# Mutating an antibody Fv against a MoaD/ThiS family protein

The target was a MoaD/ThiS family protein from Thermoplasmata.

Target sequence: MIPRTGEMLNNTPASGGPESVKTMSEGGIPLKVNLPRQGREMTREMRPESLVSDLIMSLELPPDGVIVLCDGVPVPLDTPLSEIKGNTVDVIDVASGG

Starting Fv, numbered sequentially along each chain: VH: QVQLVQSGAELKKPGSSVKVSCKASGYTFDFSAINWVKQAPGQGLEWIGRIVPLLNTIHYNQDFKDKATLTVDKSTNTAYMELSSLRSEDTAVYYCARSDYRALDDWGQGTLVTVSS VL: DIQMTQSPSTLSASVGDRVTITCKASENIYYSLSWYQQKPGKAPKLLIYGASNLQTGVPSRFSGSGSGTDFTLTISSLQPDDFATYYCGQDYDNIWTFGQGTKVEVK

Structure prediction before any mutation:
């Protein structure tokens, strides 16, 4: 069982010093975001009620210029991030080259 | 109106193969996953795998990866599942089911495959 | 693999009863839980997705709740059309696993 916080505070200089970082997620979801065509990957911590479209906007990408995939399955942009399975998405540019 | 119409019942001998079709209509075929689900007589549901036509992306249940082969024909909006080396325990109703990411939203009527000697 | 355990396996009930079916996941699946209804000789039908969202066309007497590992399907006042087998399913790990089913039958 996890020990009570009080005893732990005395012997570690709290992982973050004074007031350190009560920024442990406020229900946030750690999400791995792959941008395969740009060769980039990153981690975002987003509120569970945020939408996939909010994620796309935070990446400064046009929502109608990308497709978001989860294990190869397209994810609608109005999907709450709390519904993302496996904590990983791929963001793919939609090429108009047809 | 989403519809998934499956091919008819099959009676097969052990050791043979069968290919079940699932013709889709009423939505954009490329952008949804087609899942395949087995239901043996009197039993529950067992997922076989899924295929997403957009990039031809396939994910198999490990228990079925040497049994089932999933394909699609985008020109006819049809998904296929082929079962190889049929045995009596492959006797079941097989469903195709469409997912628009959330769940298994729409289901075909099922195809009974019976394997008997 | 994530295992899903439903209870009860069989439930006898009368029209008008409040029916509760539970589903437990062997590990945290957050909200990636859906409920399905199946009648003999028919395909399953989606009732609830995302643990608590009612699928279009499903009567409001059906509701879902829960998150993490413990989930509940509730029928507030059982109707004759509701005698069926119910399954929960999860795909949080990008593979589907289902509960073994709960048969709701006439008392």
């Amino acid at each position: 069982m996890i020990p009570r916080t009080g005893e732990m505070l005395n012997n570690t200089p709290a992982s973050g010093g004074p007031e350190s970082v009560k920024t442990m997620s406020e229900g946030g979801i750690p999400l791995k975001v792959n941008l395969p065509r740009q060769g980039r990957e990153m981690t975002r911590e987003m509120r569970p009620e945020s939408l996939v479209s909010d994620l796309i906007m935070s990446l400064e990408l046009p929502p109608d210029g990308v497709i978001v995939l989860c294990d190869g399955v397209p994810v609608p942009l109005d999907t709450p991030l709390s519904e993302i399975k496996g904590n990983t998405v791929d963001v793919i540019d939609v090429a108009s080259g047809g | 109106q989403v519809q998934l119409v499956q091919s008819g019942a099959e009676l097969k001998k052990p050791g043979s193969s069968v290919k079940v079709s699932c013709k889709a209509s009423g939505y954009t075929f490329d952008f949804s996953a087609i899942n395949w689900v087995k239901q043996a007589p009197g039993q529950g549901l067992e997922w076989i795998g899924r295929i997403v036509p957009l990039l031809n992306t396939i994910h198999y249940n490990q228990d079925f990866k040497d049994k089932a082969t999933l394909t699609v024909d985008k020109s006819t909006n049809t998904a296929y599942m082929e079962l190889s080396s049929l045995r009596s325990e492959d006797t079941a109703v097989y469903y195709c089911a469409r997912s628009d990411y959330r769940a298994l939203d729409d289901w075909g009527q099922g195809t009974l495959v019976t394997v008997s000697s | 693999d994530i295992q899903m355990t439903q209870s009860p396996s069989t439930l006898s009930a009368s029209v008008g009863d409040r029916v509760t079916i539970t589903c437990k996941a062997s590990e945290n699946i957050y909200y990636s839980l859906s409920w399905y209804q199946q009648k003999p000789g028919k395909a399953p039908k989606l009732l609830i997705y995302g643990a608590s969202n009612l699928q279009t066309g499903v009567p409001s007497r059906f509701s879902g709740s829960g998150s993490g590992t413990d989930f509940t399907l509730t029928i507030s006042s059982l109707q004759p059309d509701d005698f069926a087998t119910y399954y929960c399913g999860q795909d949080y790990d990008n593979i589907w696993t289902f509960g073994q089913g709960t048969k709701v039958e006439v008392k």

All structures and binding effects described here were predicted by computation, not measured in a laboratory.

## Trial 1: H:R102H

The predicted effect of H:R102H was strongly negative relative to the starting design, our first template. H:Arg102, in CDR-H3, had only grazed target Lys85, yet with histidine there the complex could no longer be modelled reliably. (H: and L: mark the antibody's heavy and light chains; unprefixed residues are the target's.) So light a contact does not explain the result, though arginine's charge or reach may have mattered.

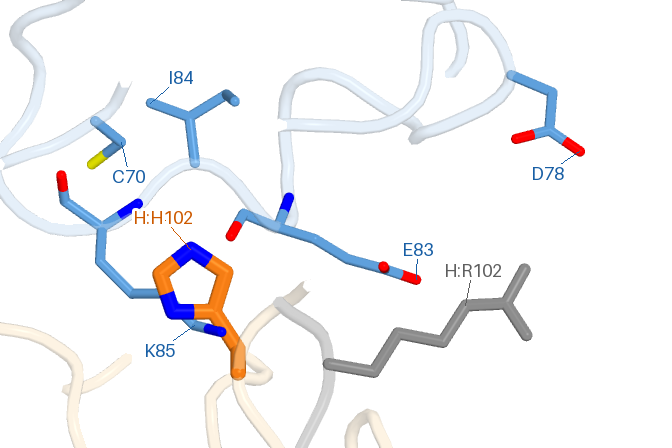
H:R102H overlaid on the earlier pose near Glu83, Ile84 and Lys85, with the old side chain gray, the new one orange and target residues blue. Throughout, dashed lines are the polar contacts of just the one model drawn; the discussion ignores those that don't recur across predictions.

## Trial 2: L:N94R

L:N94R was computed to be unfavorable. L:Asn94, in CDR-L3, had sat at the fringe of Asp71 and Gly86, and the arginine variant had no dependable placement on the target. Arginine might seem a natural partner for Asp71, but it is much longer than asparagine and may not have fitted.

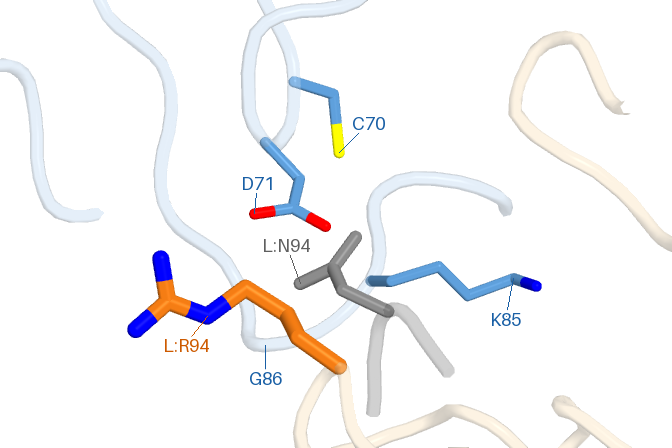
L:N94R with target Cys70, Asp71, Lys85 and Gly86.

## Trial 3: H:A33E

H:A33E was expected to hurt binding badly. H:Ala33, in CDR-H1, had brushed against Val73, whereas the glutamate variant gave no trustworthy complex. A larger, charged side chain beside a hydrophobic valine probably had to shed water without gaining a partner.

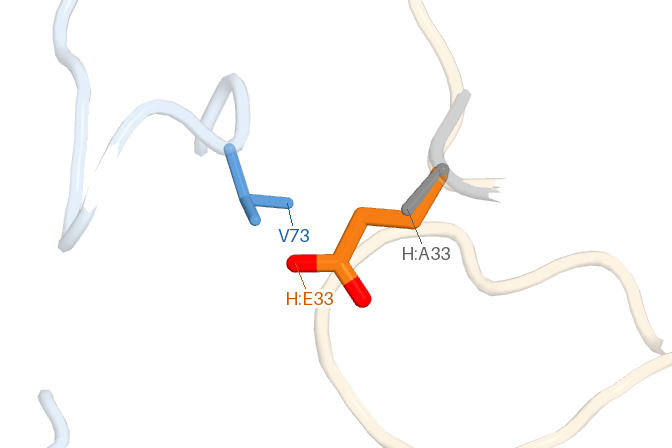
H:A33E overlaid on the earlier pose, beside target Val73.

## Trial 4: L:N53R

With L:N53R, the Fv was expected to be a stronger binder. L:Asn53, in CDR-L2, had hardly reached Glu83. Arginine lay against that residue, formed a salt bridge with it and hydrogen-bonded to Ser82, its neighbor in the helix. The extra length and positive charge appeared to turn a near miss into a complementary pairing. This variant became the template.

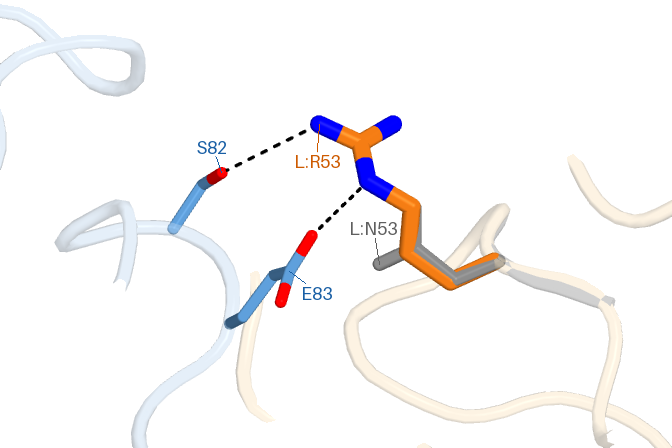
L:N53R with target Ser82 and Glu83, the old binder overlaid on the new pose.

## Trial 5: H:F31Y

H:F31Y scored about level with the template and was not kept. H:Phe31, in CDR-H1, had rested on Pro74, while tyrosine made only glancing contact with Val73 and Pro74. The added hydroxyl brought no new hydrogen bond to the target, and the looser packing apparently cost little.

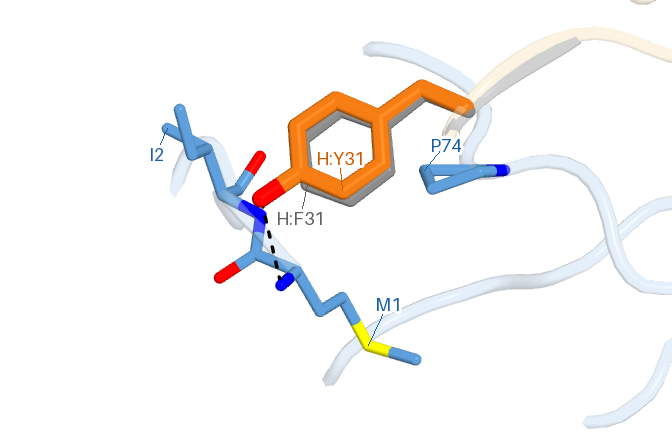
H:F31Y with target Met1, Ile2 and Pro74, the old binder overlaid on the new pose.

## Trial 6: L:Y49H

The predicted effect of L:Y49H was negative. The framework residue L:Tyr49 had leaned against Glu83, but the smaller histidine held no lasting contact, and the pose shifted.

H:Thr57 gained contact with Gly72, and H:Phe31 left Pro74. H:Tyr101 traded Thr79 for Val73, and its hydrogen bond to Lys85 no longer joined backbone to backbone. The tyrosine at L:49 may therefore have helped set the orientation of the whole Fv.

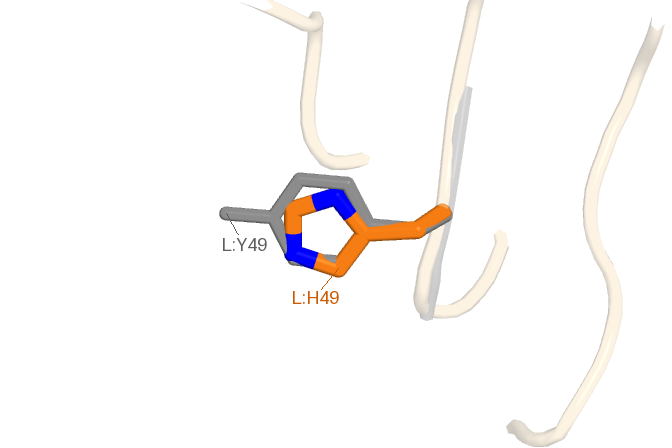
L:Y49H with the old binder overlaid on the new pose and no target residue close enough to draw.

## Trial 7: L:Y31W

L:Y31W scored below the template. L:Tyr31, in CDR-L1, had nestled against Ile29, Pro48 and Ser82. Tryptophan kept the hydrophobic partners but lost Ser82, suggesting that tyrosine's shape and polar tip suited this mixed surface better than a bigger ring did.

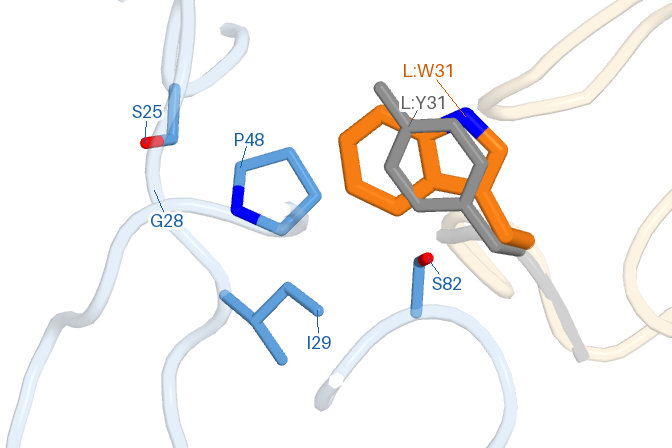
L:Y31W among target residues including Ile29, Pro48 and Ser82.

## Trial 8: L:S32E

L:S32E was computed to be highly unfavorable. L:Ser32, in CDR-L1, had hydrogen-bonded to the backbone of Gly86, and glutamate left the binding mode uncertain. A serine bonded to the target's main chain sits very close to it, so there was probably little room for a longer, charged group.

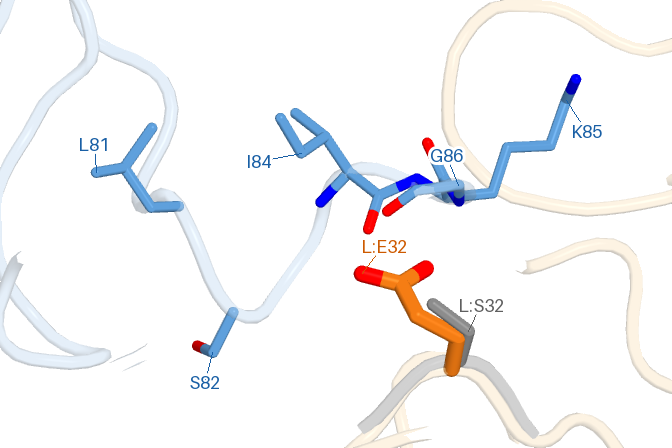
L:S32E overlaid on the earlier pose, near target Ser82, Ile84, Lys85 and Gly86.

## Trial 9: L:Y92E

L:Y92E was expected to make a weaker binder. L:Tyr92, in CDR-L3, had covered Gly86 and Asn87 and hydrogen-bonded to Asn87 through its own backbone. Glutamate retained only the Gly86 contact, and the bond from L:Ser32 to Gly86 also disappeared. The broad aromatic ring likely steadied this stretch of the interface in a way a flexible acid could not.

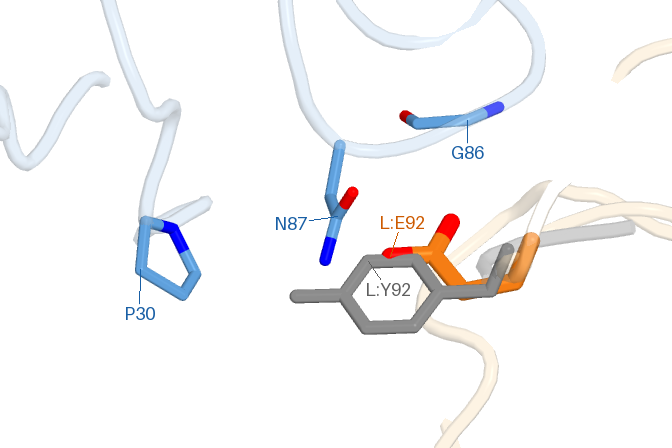
L:Y92E with target Pro30, Gly86 and Asn87.

## Trial 10: H:R50S

The predicted effect of H:R50S was roughly neutral, and the template kept its arginine. H:Arg50, in CDR-H2, had formed a salt bridge with Asp71 while also lying near the positively charged Lys85. Serine made no persistent contact. Losing an attraction and a repulsion together may have evened out, a reminder that a salt bridge's value depends on the charges around it.

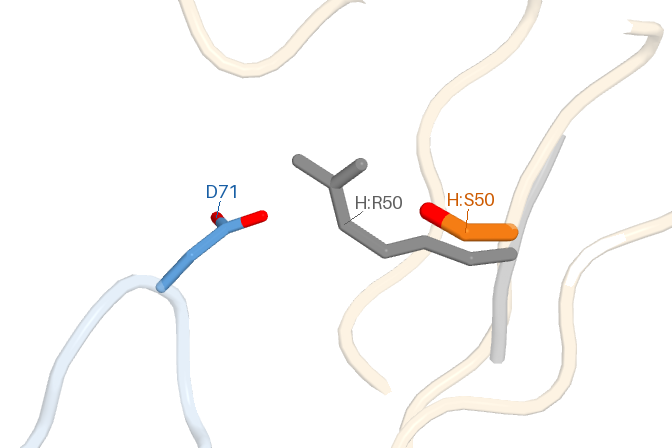
H:R50S beside target Asp71.

## Trial 11: H:A103Q

H:A103Q was expected to hurt binding. H:Ala103, in CDR-H3, had just skimmed Lys85, and glutamine found no stable partner on the target. Next door, H:Arg102 came to rest against Glu83, while L:Ser32 lost its bond to Gly86. The larger side chain may have disturbed the surrounding loops without adding anything itself.

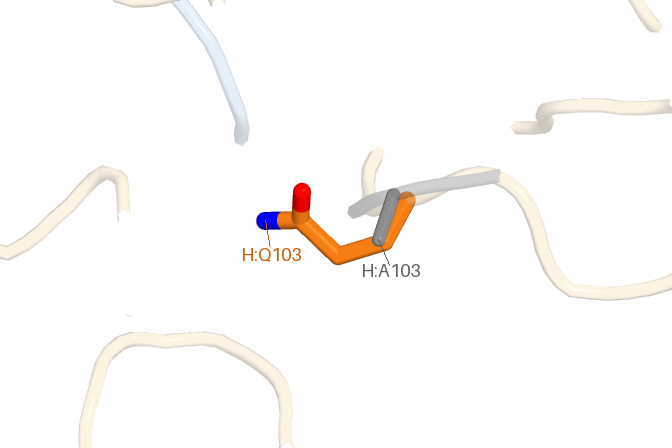
H:A103Q with the old binder overlaid on the new pose and no target residue close enough to draw.

## Trial 12: H:A103L

H:A103L scored far below the template. With leucine replacing the alanine at the edge of Lys85, no convincing complex emerged. Polar and hydrophobic replacements had now both fared worse, which pointed to size as the likely problem at this position.

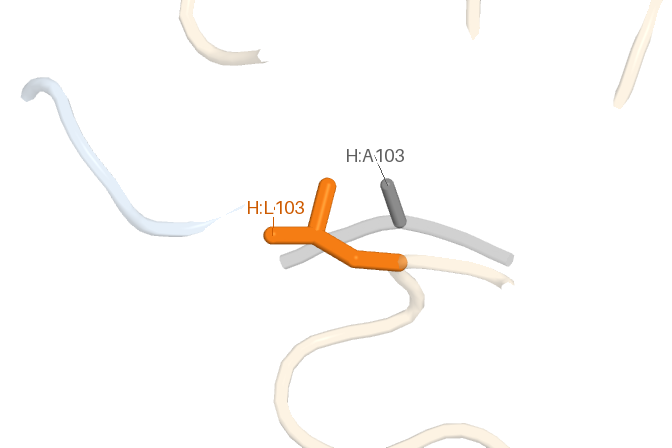
H:A103L overlaid on the earlier pose, with no target residue close enough to draw.

## Trial 13: L:Y31I

L:Y31I was computed to be unfavorable. Isoleucine held none of the tyrosine's contacts with Ile29, Pro48 and Ser82. L:Tyr49 also came away from Glu83, and the backbone of L:Tyr92 lost its hydrogen bond to Asn87. Taken with the tryptophan result, this suggested that the site rewarded tyrosine's particular reach and shape more than hydrophobicity alone.

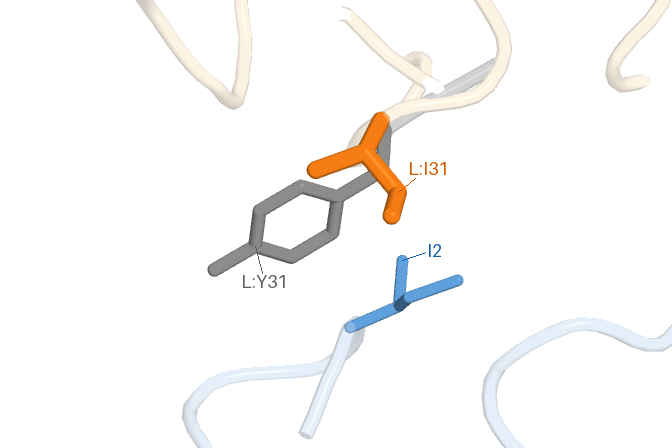
L:Y31I with target Ile2, the old binder overlaid on the new pose.

## Trial 14: H:Y101E

With H:Y101E, the Fv was expected to be a much weaker binder. H:Tyr101, in CDR-H3, had lain across Val75, Pro76, Thr79 and Ile84, with its backbone hydrogen-bonded to that of Lys85. The glutamate variant could not be placed with any certainty. Putting a charge in place of a ring on this largely nonpolar patch probably removed a central anchor.

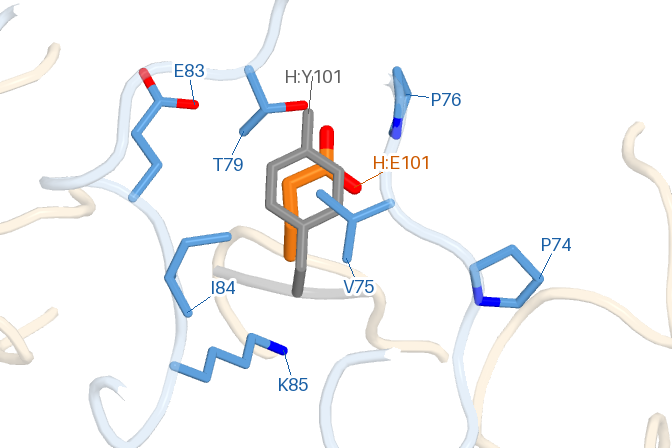
H:Y101E among target residues including Val75, Pro76, Thr79, Ile84 and Lys85.

## Trial 15: H:V52L

H:V52L was expected neither to help nor to hurt appreciably, and it was not carried forward. H:Val52, in CDR-H2, had sat against Val73, while leucine met Asp71 and Gly72 instead, apparently an even trade. L:Ser32 lost its bond to Gly86 here too, so that loss alone probably did not account for the setbacks in trials 9 and 11.

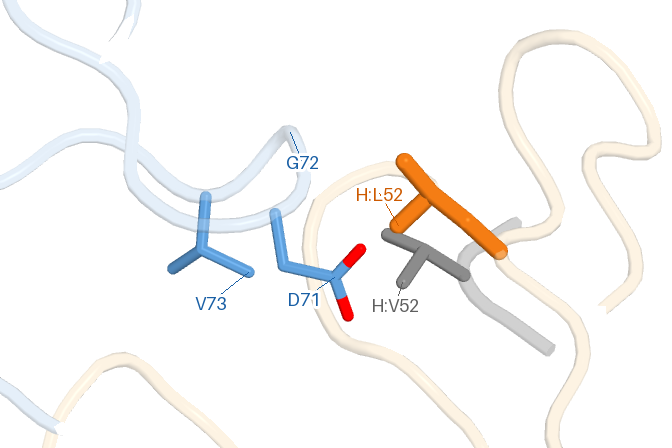
H:V52L with target Asp71, Gly72 and Val73.

## Trial 16: H:S32G

The predicted effect of H:S32G was strongly positive, and the variant became the template. At this CDR-H1 position, serine and glycine alike made only faint contact with Val73.

The gains came elsewhere. H:Val52 settled against Asp71, L:Asp91 hydrogen-bonded to the backbone of Gly86, and L:Asn94 hydrogen-bonded to Asn87. Glycine frees space and allows backbone angles that other residues disfavor, which may have let both chains seat more closely.

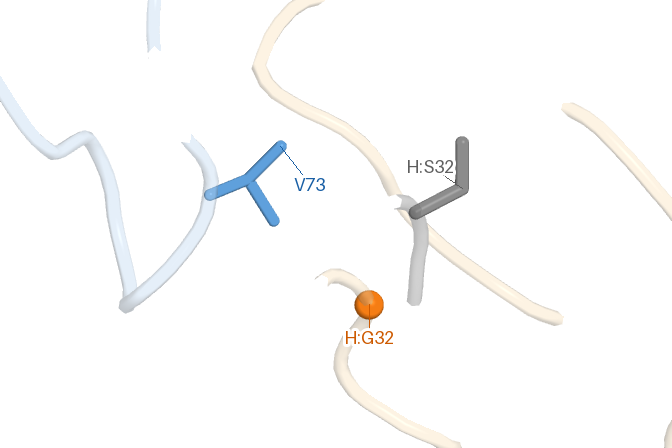
H:S32G beside target Val73.

## Trial 17: L:N94H

L:N94H scored well below the template, a large predicted loss. Histidine gave up the asparagine's hydrogen bond to Asn87 and pressed against Asp71 and Lys85, and the pose moved.

H:Val52 switched from Asp71 to Val73, H:His59 hydrogen-bonded to Asp71, and the backbone of H:Arg102 bonded to Lys85. Meanwhile, H:Tyr101 lost its backbone pairing with Lys85, and L:Tyr30 left Ile29. As with arginine earlier, a side chain larger than asparagine seemed hard to accommodate.

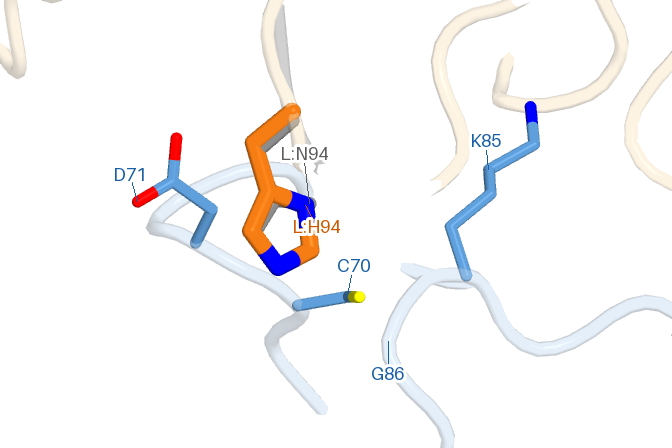
L:N94H with target Cys70, Asp71, Lys85 and Gly86, the old binder overlaid on the new pose.

## The final design

The best design was the template from trial 16, carrying L:N53R+H:S32G. It was expected to be a much stronger binder than the starting Fv, and its interface was predicted with confidence.

Final sequence: VH: QVQLVQSGAELKKPGSSVKVSCKASGYTFDFGAINWVKQAPGQGLEWIGRIVPLLNTIHYNQDFKDKATLTVDKSTNTAYMELSSLRSEDTAVYYCARSDYRALDDWGQGTLVTVSS VL: DIQMTQSPSTLSASVGDRVTITCKASENIYYSLSWYQQKPGKAPKLLIYGASRLQTGVPSRFSGSGSGTDFTLTISSLQPDDFATYYCGQDYDNIWTFGQGTKVEVK

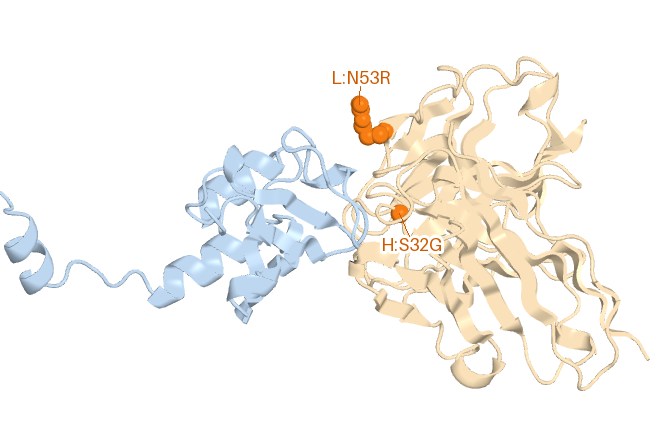
The final complex, with the target pale blue, the binder pale orange and the side chains that differ from the start as orange spheres.

## What this target wants from a binder

The predictions favored tyrosines at the main packing sites. In the final model, H:Tyr101 covered Cys70, Val75, Pro76 and Thr79, and L:Tyr31 met Ile29, Pro48 and Ser82. L:Tyr92 lay against Asn87, and L:Tyr49 against Glu83. Every replacement tried at these positions was computed to be unfavorable.

Around the target's Lys85 to Asn87 loop, the models favored compact polar side chains and backbone hydrogen bonds. L:Ser32 and L:Asp91 bonded to the Gly86 backbone, L:Asn94 bonded to Asn87, and the H:Tyr101 backbone paired with that of Lys85. L:Asp91 also formed a salt bridge with Lys85, though it was never varied.

Positive charge was favored at L:53, where arginine reached Glu83. Arginine was also preferred over histidine at H:102, for reasons the contacts left unclear. The H:Arg50 salt bridge to Asp71 appeared dispensable when tested, and conservative swaps at H:31 and H:52 made little difference.

Finally, the predictions favored staying small in several places with little direct contact: glycine at H:32, and alanine at H:33 and H:103. They argued against extra bulk at H:103 and L:94, and against glutamate at H:33, H:101, L:32 and L:92.